Scientist: The target, an XdhC family protein from Gammaproteobacteria, presents a site where strand, loop and helix meet, mixing hydrophobic side chains with charged ones. How does a nanobody cover such a surface while compensating the polar groups it cuts off from water?

The target sequence is: MNIFTEAAKLEEQNCPFAMAQIVDSRGSTPRHSAQMLVRADGSIVGTIGGGMVERKVIEESLQALQERKPRLFHGRMARNGADAVGSDCGGAMSVFISGHG

The starting nanobody is: EVQLLESGGGEVQPGGSLRLSCAASGFTVSDDFMSWYRQAPGKQREWVSTITPSGITNYAESVKGRFTISRDNAKNTLYLQMSSLRAEDTAVYYCAKIEHYFSSGSGFYFDYWGQGTLVTVKP

Structure prediction before any mutation:
């Protein structure tokens, strides 16, 4: 799926959308560089690596659209921080989110 | 089995109010992105509003300030409170659910739709 083809289509239709892009990552994540387009209804093209972090990024993307302001999301996979299971059981990432339309 | 049943449509005078309901079964409304869409005769389907699992709401510019999306988790029901209705709001209104799936290398989603409920705002 070509995320830029969909972005161009949405721009031509004057339909709002957000773009989410990994700008920093560490540890064991499925992706260290990825992009995701988020439509106004929460549907998506692409992925930034899945799981609860991706759901949170989708919600942050809709917030960025509502506020008409970019957002920088910082996500961690370890829920409690005290979980000492392996060095990289969740990894971490920073995702830049920009709204369009 | 996912089912979405819209209700609450009808005729209303300009400036009036109406509350649409979407009774859901087969899933919990607070677990997914829930949306309202509408389609006027001869026009393309138009997104109206979305509420996220965490409660973030977003609205199409044409309805902002007049429509409110909400849900009642105890009744597993999505609502659209419409006020200051205008003739251009006349449409069939659809409830929709977006279910996200994530796998290595890609994310994707399925959408589920109700059959719709007609709202007519008199000229």
């Amino acid at each position: 799926m070509n995320i830029f083809t969909e972005a161009a289509k949405l721009e031509e239709q004057n339909c709002p959308f957000a773009m989410a892009q990994i700008v920093d990552s560490r540890g064991s994540t499925p992706r260290h560089s990825a992009q995701m387009l988020v439509r106004a209804d929460g549907s998506i093209v692409g992925t930034i690596g899945g799981g609860m972090v991706e759901r949170k990024v989708i919600e942050e993307s809709l917030q960025a659209l509502q506020e008409r302001k970019p957002r920088l999301f910082h996500g961690r996979m370890a829920r409690n921080g005290a979980d000492a299971v392996g060095s990289d059981c969740g990894g971490a990432m920073s995702v830049f989110i920009s709204g369009h339309g | 089995e996912v089912q979405l049943l819209e209700s609450g449509g009808g005729e209303v005078q300009p400036g009036g109010s109406l509350r649409l309901s979407c009774a859901a079964s087969g899933f919990t409304v607070s677990d997914d992105f829930m949306s309202w869409y509408r389609q006027a005769p001869g026009k393309q389907r138009e997104w109206v509003s979305t509420i996220t699992p965490s409660g973030i709401t977003n609205y199409a510019e044409s309805v902002k300030g007049r429509f409110t999306i909400s849900r009642d988790n105890a009744k597993n029901t999505l609502y659209l409170q419409m006020s200051s209705l205008r003739a251009e709001d006349t449409a069939v209104y659809y409830c929709a659910k977006i279910e996200h799936y994530f796998s290595s290398g890609s994310g994707f989603y399925f959408d589920y739709w109700g059959q719709g409920t007609l709202v007519t705002v008199k000229p």

Colleague: We can compare mutations in the nanobody, numbering each chain sequentially rather than by an antibody scheme. All structures and outcomes here are computed from modelled interfaces, not measured.

Scientist: Does H100Y, in CDR3, gain or lose affinity?

Colleague: It is predicted to lose affinity, so the start remains our working design. H100 hydrogen-bonds to the backbone of target G42 and rests against target I44 and I58. The tyrosine variant has no reliable pose, which leaves the cause unclear.

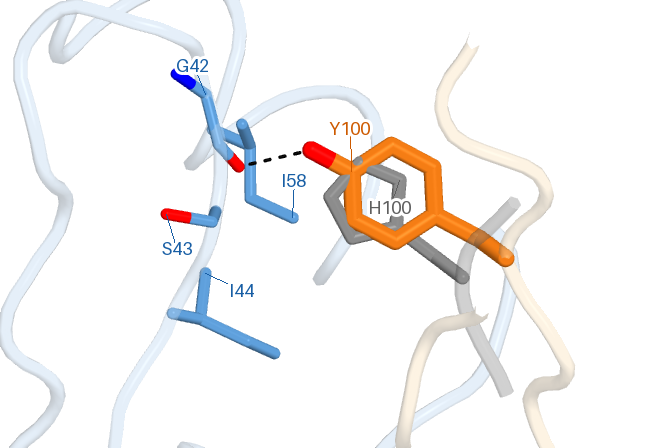
H100Y, with the old side chain in gray, the new one in orange, and target G42, S43, I44 and I58 in blue. Each close-up shows one of several predicted models, with close polar atoms joined by dashes; the description keeps to bonds found in a majority of the models.

Scientist: Would you expect Y109I, also in CDR3, to help the binder engage?

Colleague: No, predicted engagement seems unaffected, and we keep tyrosine. Isoleucine preserves the contact with target S43 and adds target I44. However, binder F33 loses target G42 and L62, and binder F102 loses target E54, so the changes may cancel.

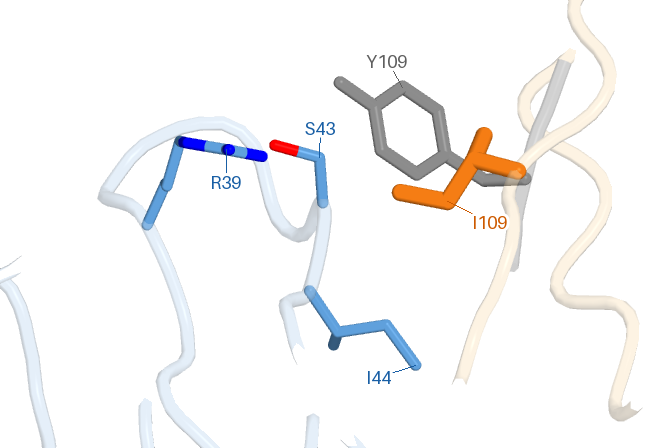
Y109I beside target R39, S43 and I44.

Scientist: Is N58W, in CDR2, predicted to strengthen or weaken binding?

Colleague: To weaken it greatly, so it is dropped. N58 only grazes L62 and Q66 on the target helix. Tryptophan may be too bulky there, but without a trustworthy pose that is a guess.

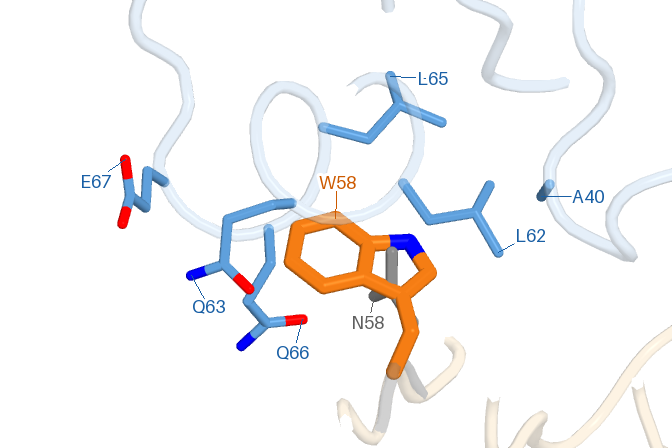
N58W laid onto the earlier design's pose, near target A40, L62, Q63 and Q66.

Scientist: How should Y109S rank against the working design?

Colleague: Above it in predicted binding, and we carry it forward. Serine still touches target S43 and adds a hydrogen bond to the backbone of target I44. Binder G107 also gains a backbone-to-backbone hydrogen bond with target G46, though binder F33 loses target G42. The small side chain probably lets CDR3 settle along the target strand.

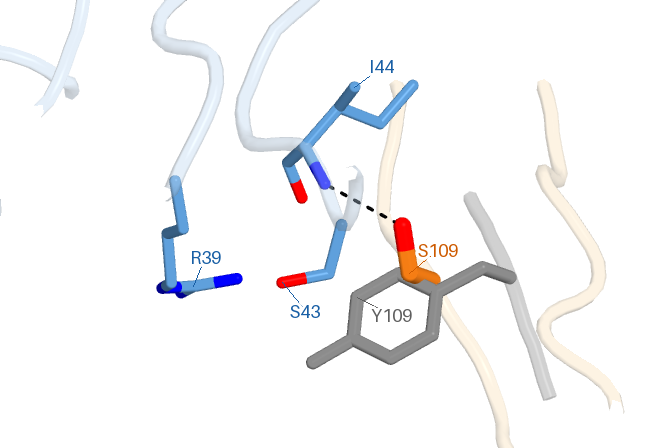
Y109S beside target R39, S43 and I44.

Scientist: With S109 in the binder, does H100Y affect binding?

Colleague: It seems to: predicted binding weakens sharply, so histidine stays. Tyrosine makes the same hydrogen bond to target G42 and the same contacts with target I44 and I58, so the contacts don't explain the loss.

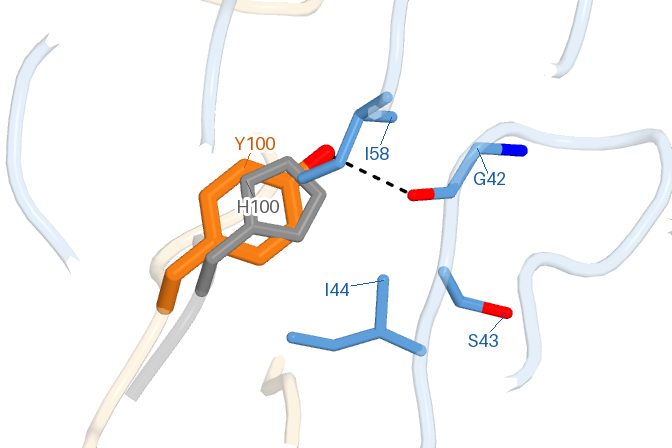
H100Y among target G42, S43, I44 and I58.

Scientist: True or false: S35H, in CDR1, makes this a weaker binder.

Colleague: True, it is predicted to be much weaker, and we keep serine. S35 just brushes target D41. A histidine ring might crowd that spot, although the variant cannot be placed with confidence.

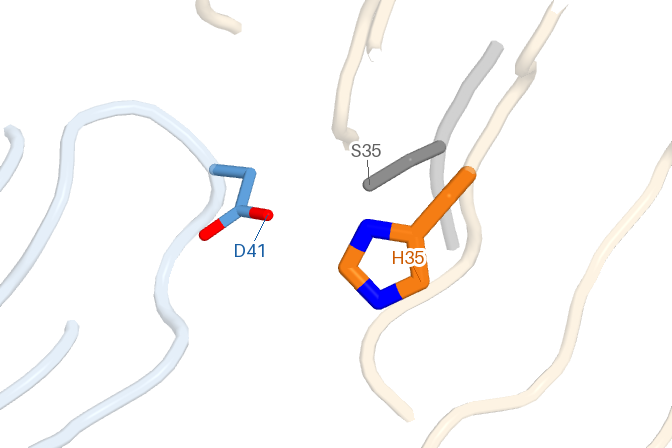
S35H near target D41.

Scientist: Does G107A, in CDR3, gain or lose affinity?

Colleague: It loses predicted affinity and is set aside. Glycine's backbone hydrogen bond to target G46 disappears, and alanine scarcely reaches target I44. Glycine can adopt backbone angles that are costly for other residues, and this bond may depend on that freedom.

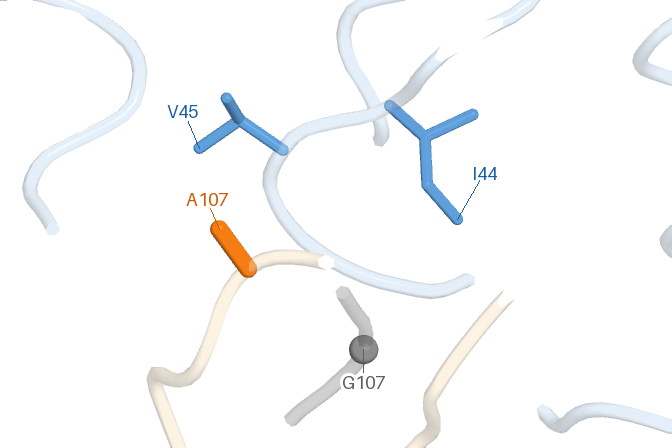
G107A, with the old binder laid onto the new pose, near target I44 and V45.

Scientist: Would you expect D111K, in the same loop, to help?

Colleague: Yes, it is predicted to help, and it joins Y109S in the working design. Aspartate has no lasting contact with the target, whereas lysine forms a salt bridge with target D41. A long, positive side chain plausibly suits this acidic loop better than a short, negative one.

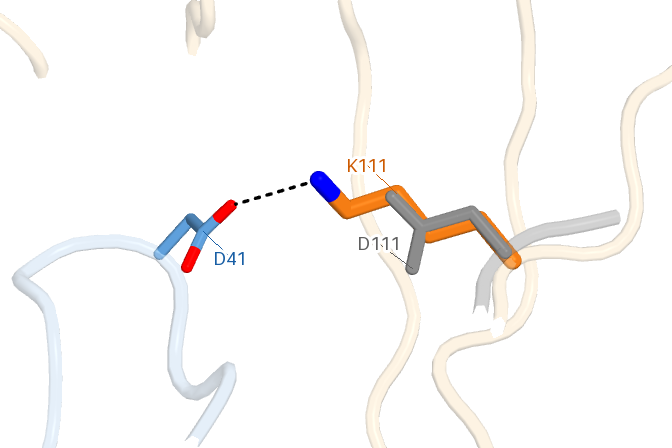
D111K beside target D41.

Scientist: On that background, is H100Y predicted to strengthen or weaken binding?

Colleague: Neither; predicted binding stays about the same, and we keep histidine. Tyrosine retains the hydrogen bond and packing, and also leans on target G42. Binder I98 shifts from target D41 and S43 to G42. Compared with the earlier rounds, this suggests that a mutation's cost depends on the surrounding sequence.

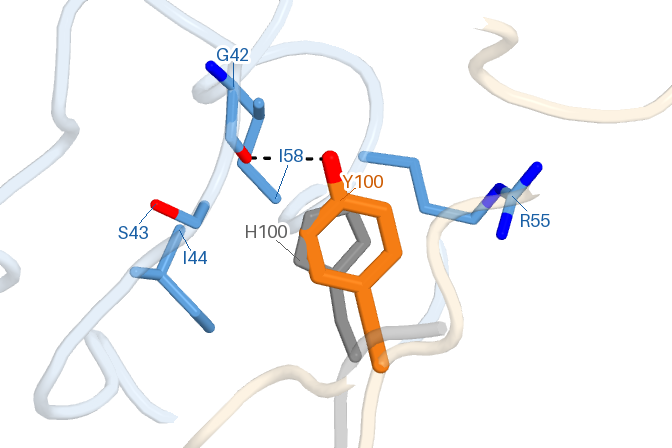
H100Y among target G42, S43, I44, R55 and I58.

Scientist: Where should D31S, in CDR1, rank?

Colleague: Level with the working design in predicted binding, so it isn't adopted. Either residue hydrogen-bonds to target R55 through its own backbone, which may be why the side chain matters little. Binder I56 loses its contact with target Q63 at no evident cost.

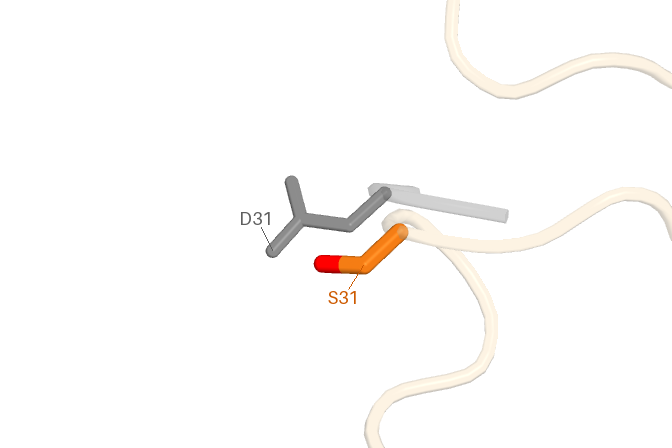
D31S, with no target residue close enough to be drawn.

Scientist: Tell me whether N58D affects binding.

Colleague: It seems to: modelled binding becomes far weaker, so asparagine stays. In the current working design, N58 hydrogen-bonds to the backbone of target A40. Aspartate lacks the amide's hydrogen-bond donor and brings negative charge toward an acidic surface. Charge could be the trouble, but the variant's pose is too uncertain to tell.

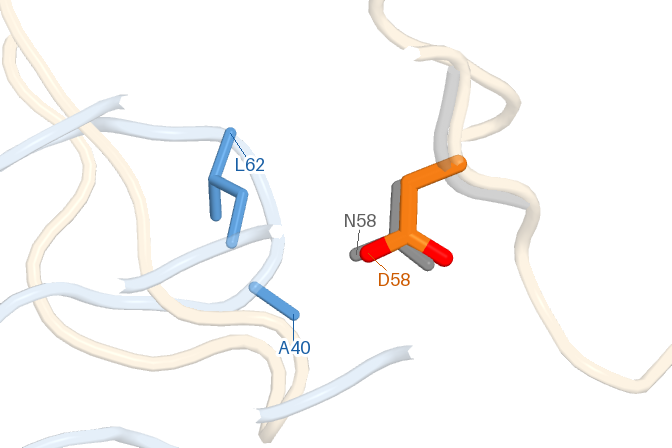
N58D laid onto the earlier design's pose, near target A40 and L62.

Scientist: True or false: N58F makes this a weaker binder.

Colleague: False; predicted binding barely shifts, and we keep N58. Phenylalanine trades the bond to target A40 for packing against target L62, Q63 and Q66, while binder F33 loses target L62 and binder I56 loses target Q63. The hydrogen bond therefore looks replaceable when new packing compensates.

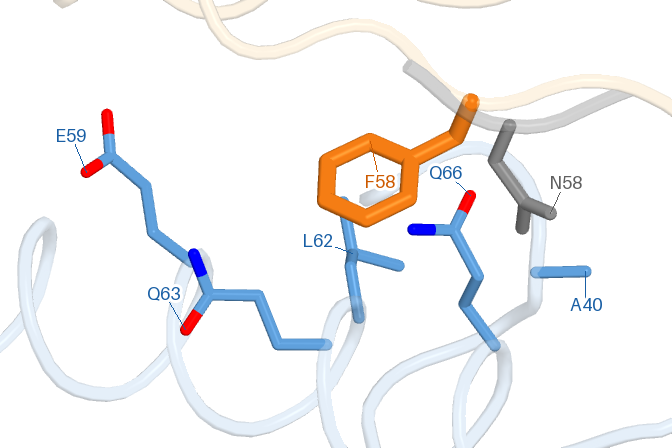
N58F near target A40, E59, L62, Q63 and Q66.

Scientist: Does S109L gain or lose affinity?

Colleague: It loses a great deal of predicted affinity, so serine stays. The contact with target S43 and the bond to target I44 both go, and leucine finds no stable partner. Binder Y37 and I98 stop packing against target D41, and I98 also leaves target S43, although binder F102 gains target G50. Like tyrosine and isoleucine, leucine seems unable to supply serine's close hydrogen bond.

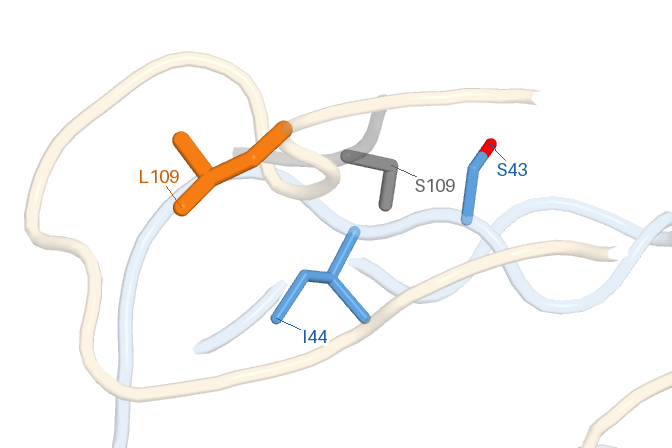
S109L beside target S43 and I44.

Scientist: Would you expect I56V, in CDR2, to help?

Colleague: No, computed engagement seems unaffected, and the working design stands. Isoleucine lies against target E59 and Q63, while the shorter valine only skims that helix. This packing apparently contributes little.

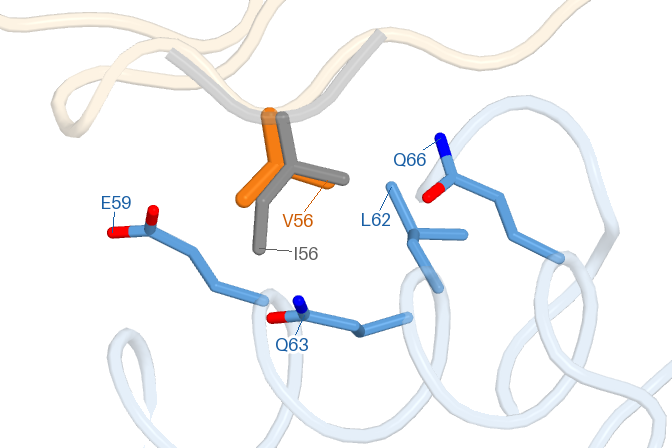
I56V near target E59, L62, Q63 and Q66.

Scientist: Is H100V predicted to strengthen or weaken binding?

Colleague: To weaken it, so histidine remains. Valine keeps the contact with target I44 but loses target I58 and the bond to target G42, and binder I56 loses target Q63. Valine probably lacks the reach and polarity, although tyrosine shows that keeping histidine's contacts is no guarantee.

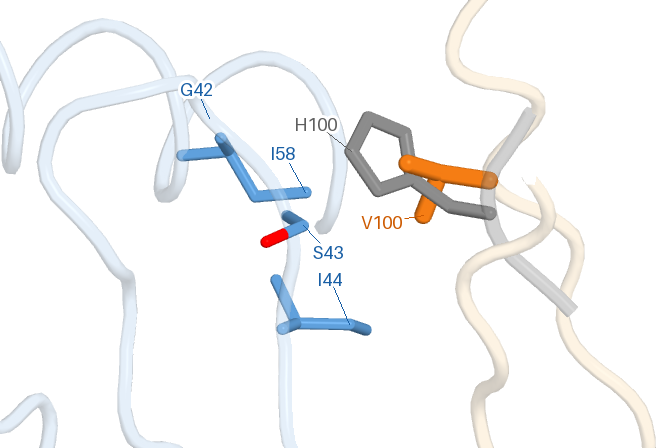
H100V among target G42, S43, I44 and I58.

Scientist: How should S54T, in CDR2, rank against the working design?

Colleague: Level with it in the predictions, so we keep serine. Both residues hydrogen-bond to target E59. Threonine, with its extra methyl group, also packs against that glutamate, to no clear benefit.

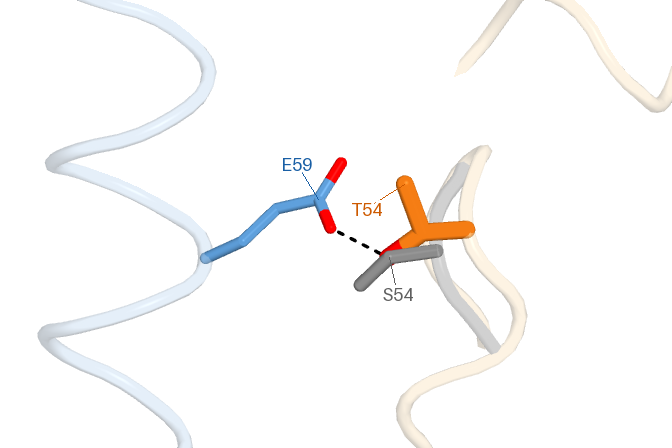
S54T beside target E59.

Scientist: Does I56N affect binding?

Colleague: It doesn't appear to in the predictions, and isoleucine stays. Asparagine reduces the packing against target E59 and Q63 to a light touch. As with valine, the interface seems not to rely on this position.

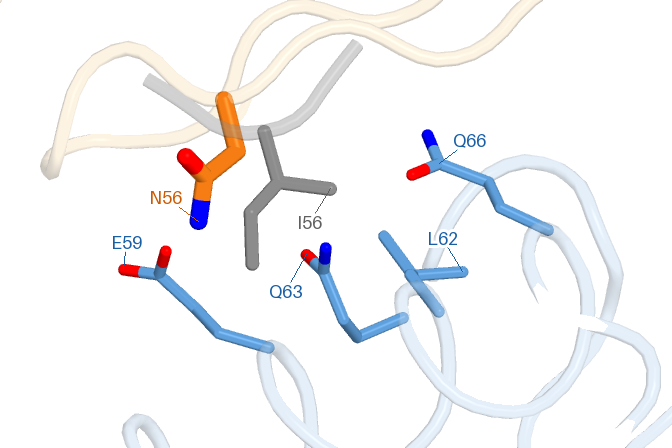
I56N near target E59, L62, Q63 and Q66.

Scientist: Which design ranks best overall?

Colleague: The one carrying Y109S and D111K. It is predicted to bind far better than the start, with moderate confidence in its modelled interface.

Its sequence is: EVQLLESGGGEVQPGGSLRLSCAASGFTVSDDFMSWYRQAPGKQREWVSTITPSGITNYAESVKGRFTISRDNAKNTLYLQMSSLRAEDTAVYYCAKIEHYFSSGSGFSFKYWGQGTLVTVKP

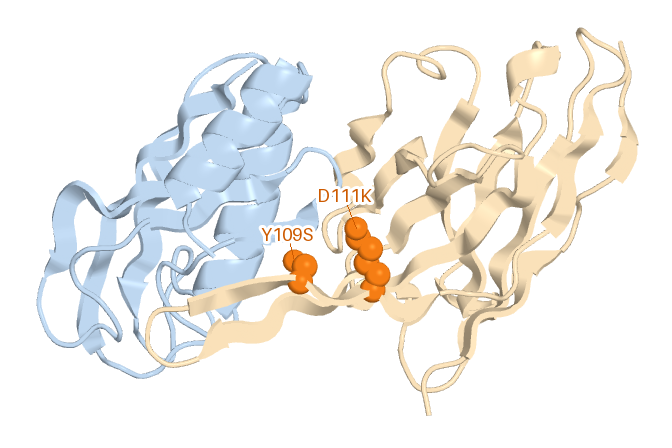
The whole final complex, with the target in pale blue, the binder in pale orange, and the side chains changed by Y109S and D111K as orange spheres.

Scientist: So what does this target want from a binder?

Colleague: The predictions favor a CDR3 that hydrogen-bonds to the target backbone in and around the strand. That means histidine at binder position 100 for target G42, a small hydroxyl side chain at 109 for target I44, and glycine at 107 for target G46. They also favor a positive residue at binder position 111 facing target D41, which binder Y37, W47, T50 and I98 help surround.

On the target helix, binder F33 supplies aromatic packing, while binder T52 and S54 hydrogen-bond to target E59 and binder D32 pairs with target R55. Binder F102 covers target M36 and I44. Of these binder positions only 54 is varied, and serine or threonine serves. Binder positions 31 and 56 tolerate the mutations tried, and 58 accepts asparagine or phenylalanine.

In the binder, the predictions argue against histidine at 35, aspartate or tryptophan at 58, alanine at 107 and leucine at 109. At 100, valine is unfavorable and tyrosine is at best neutral.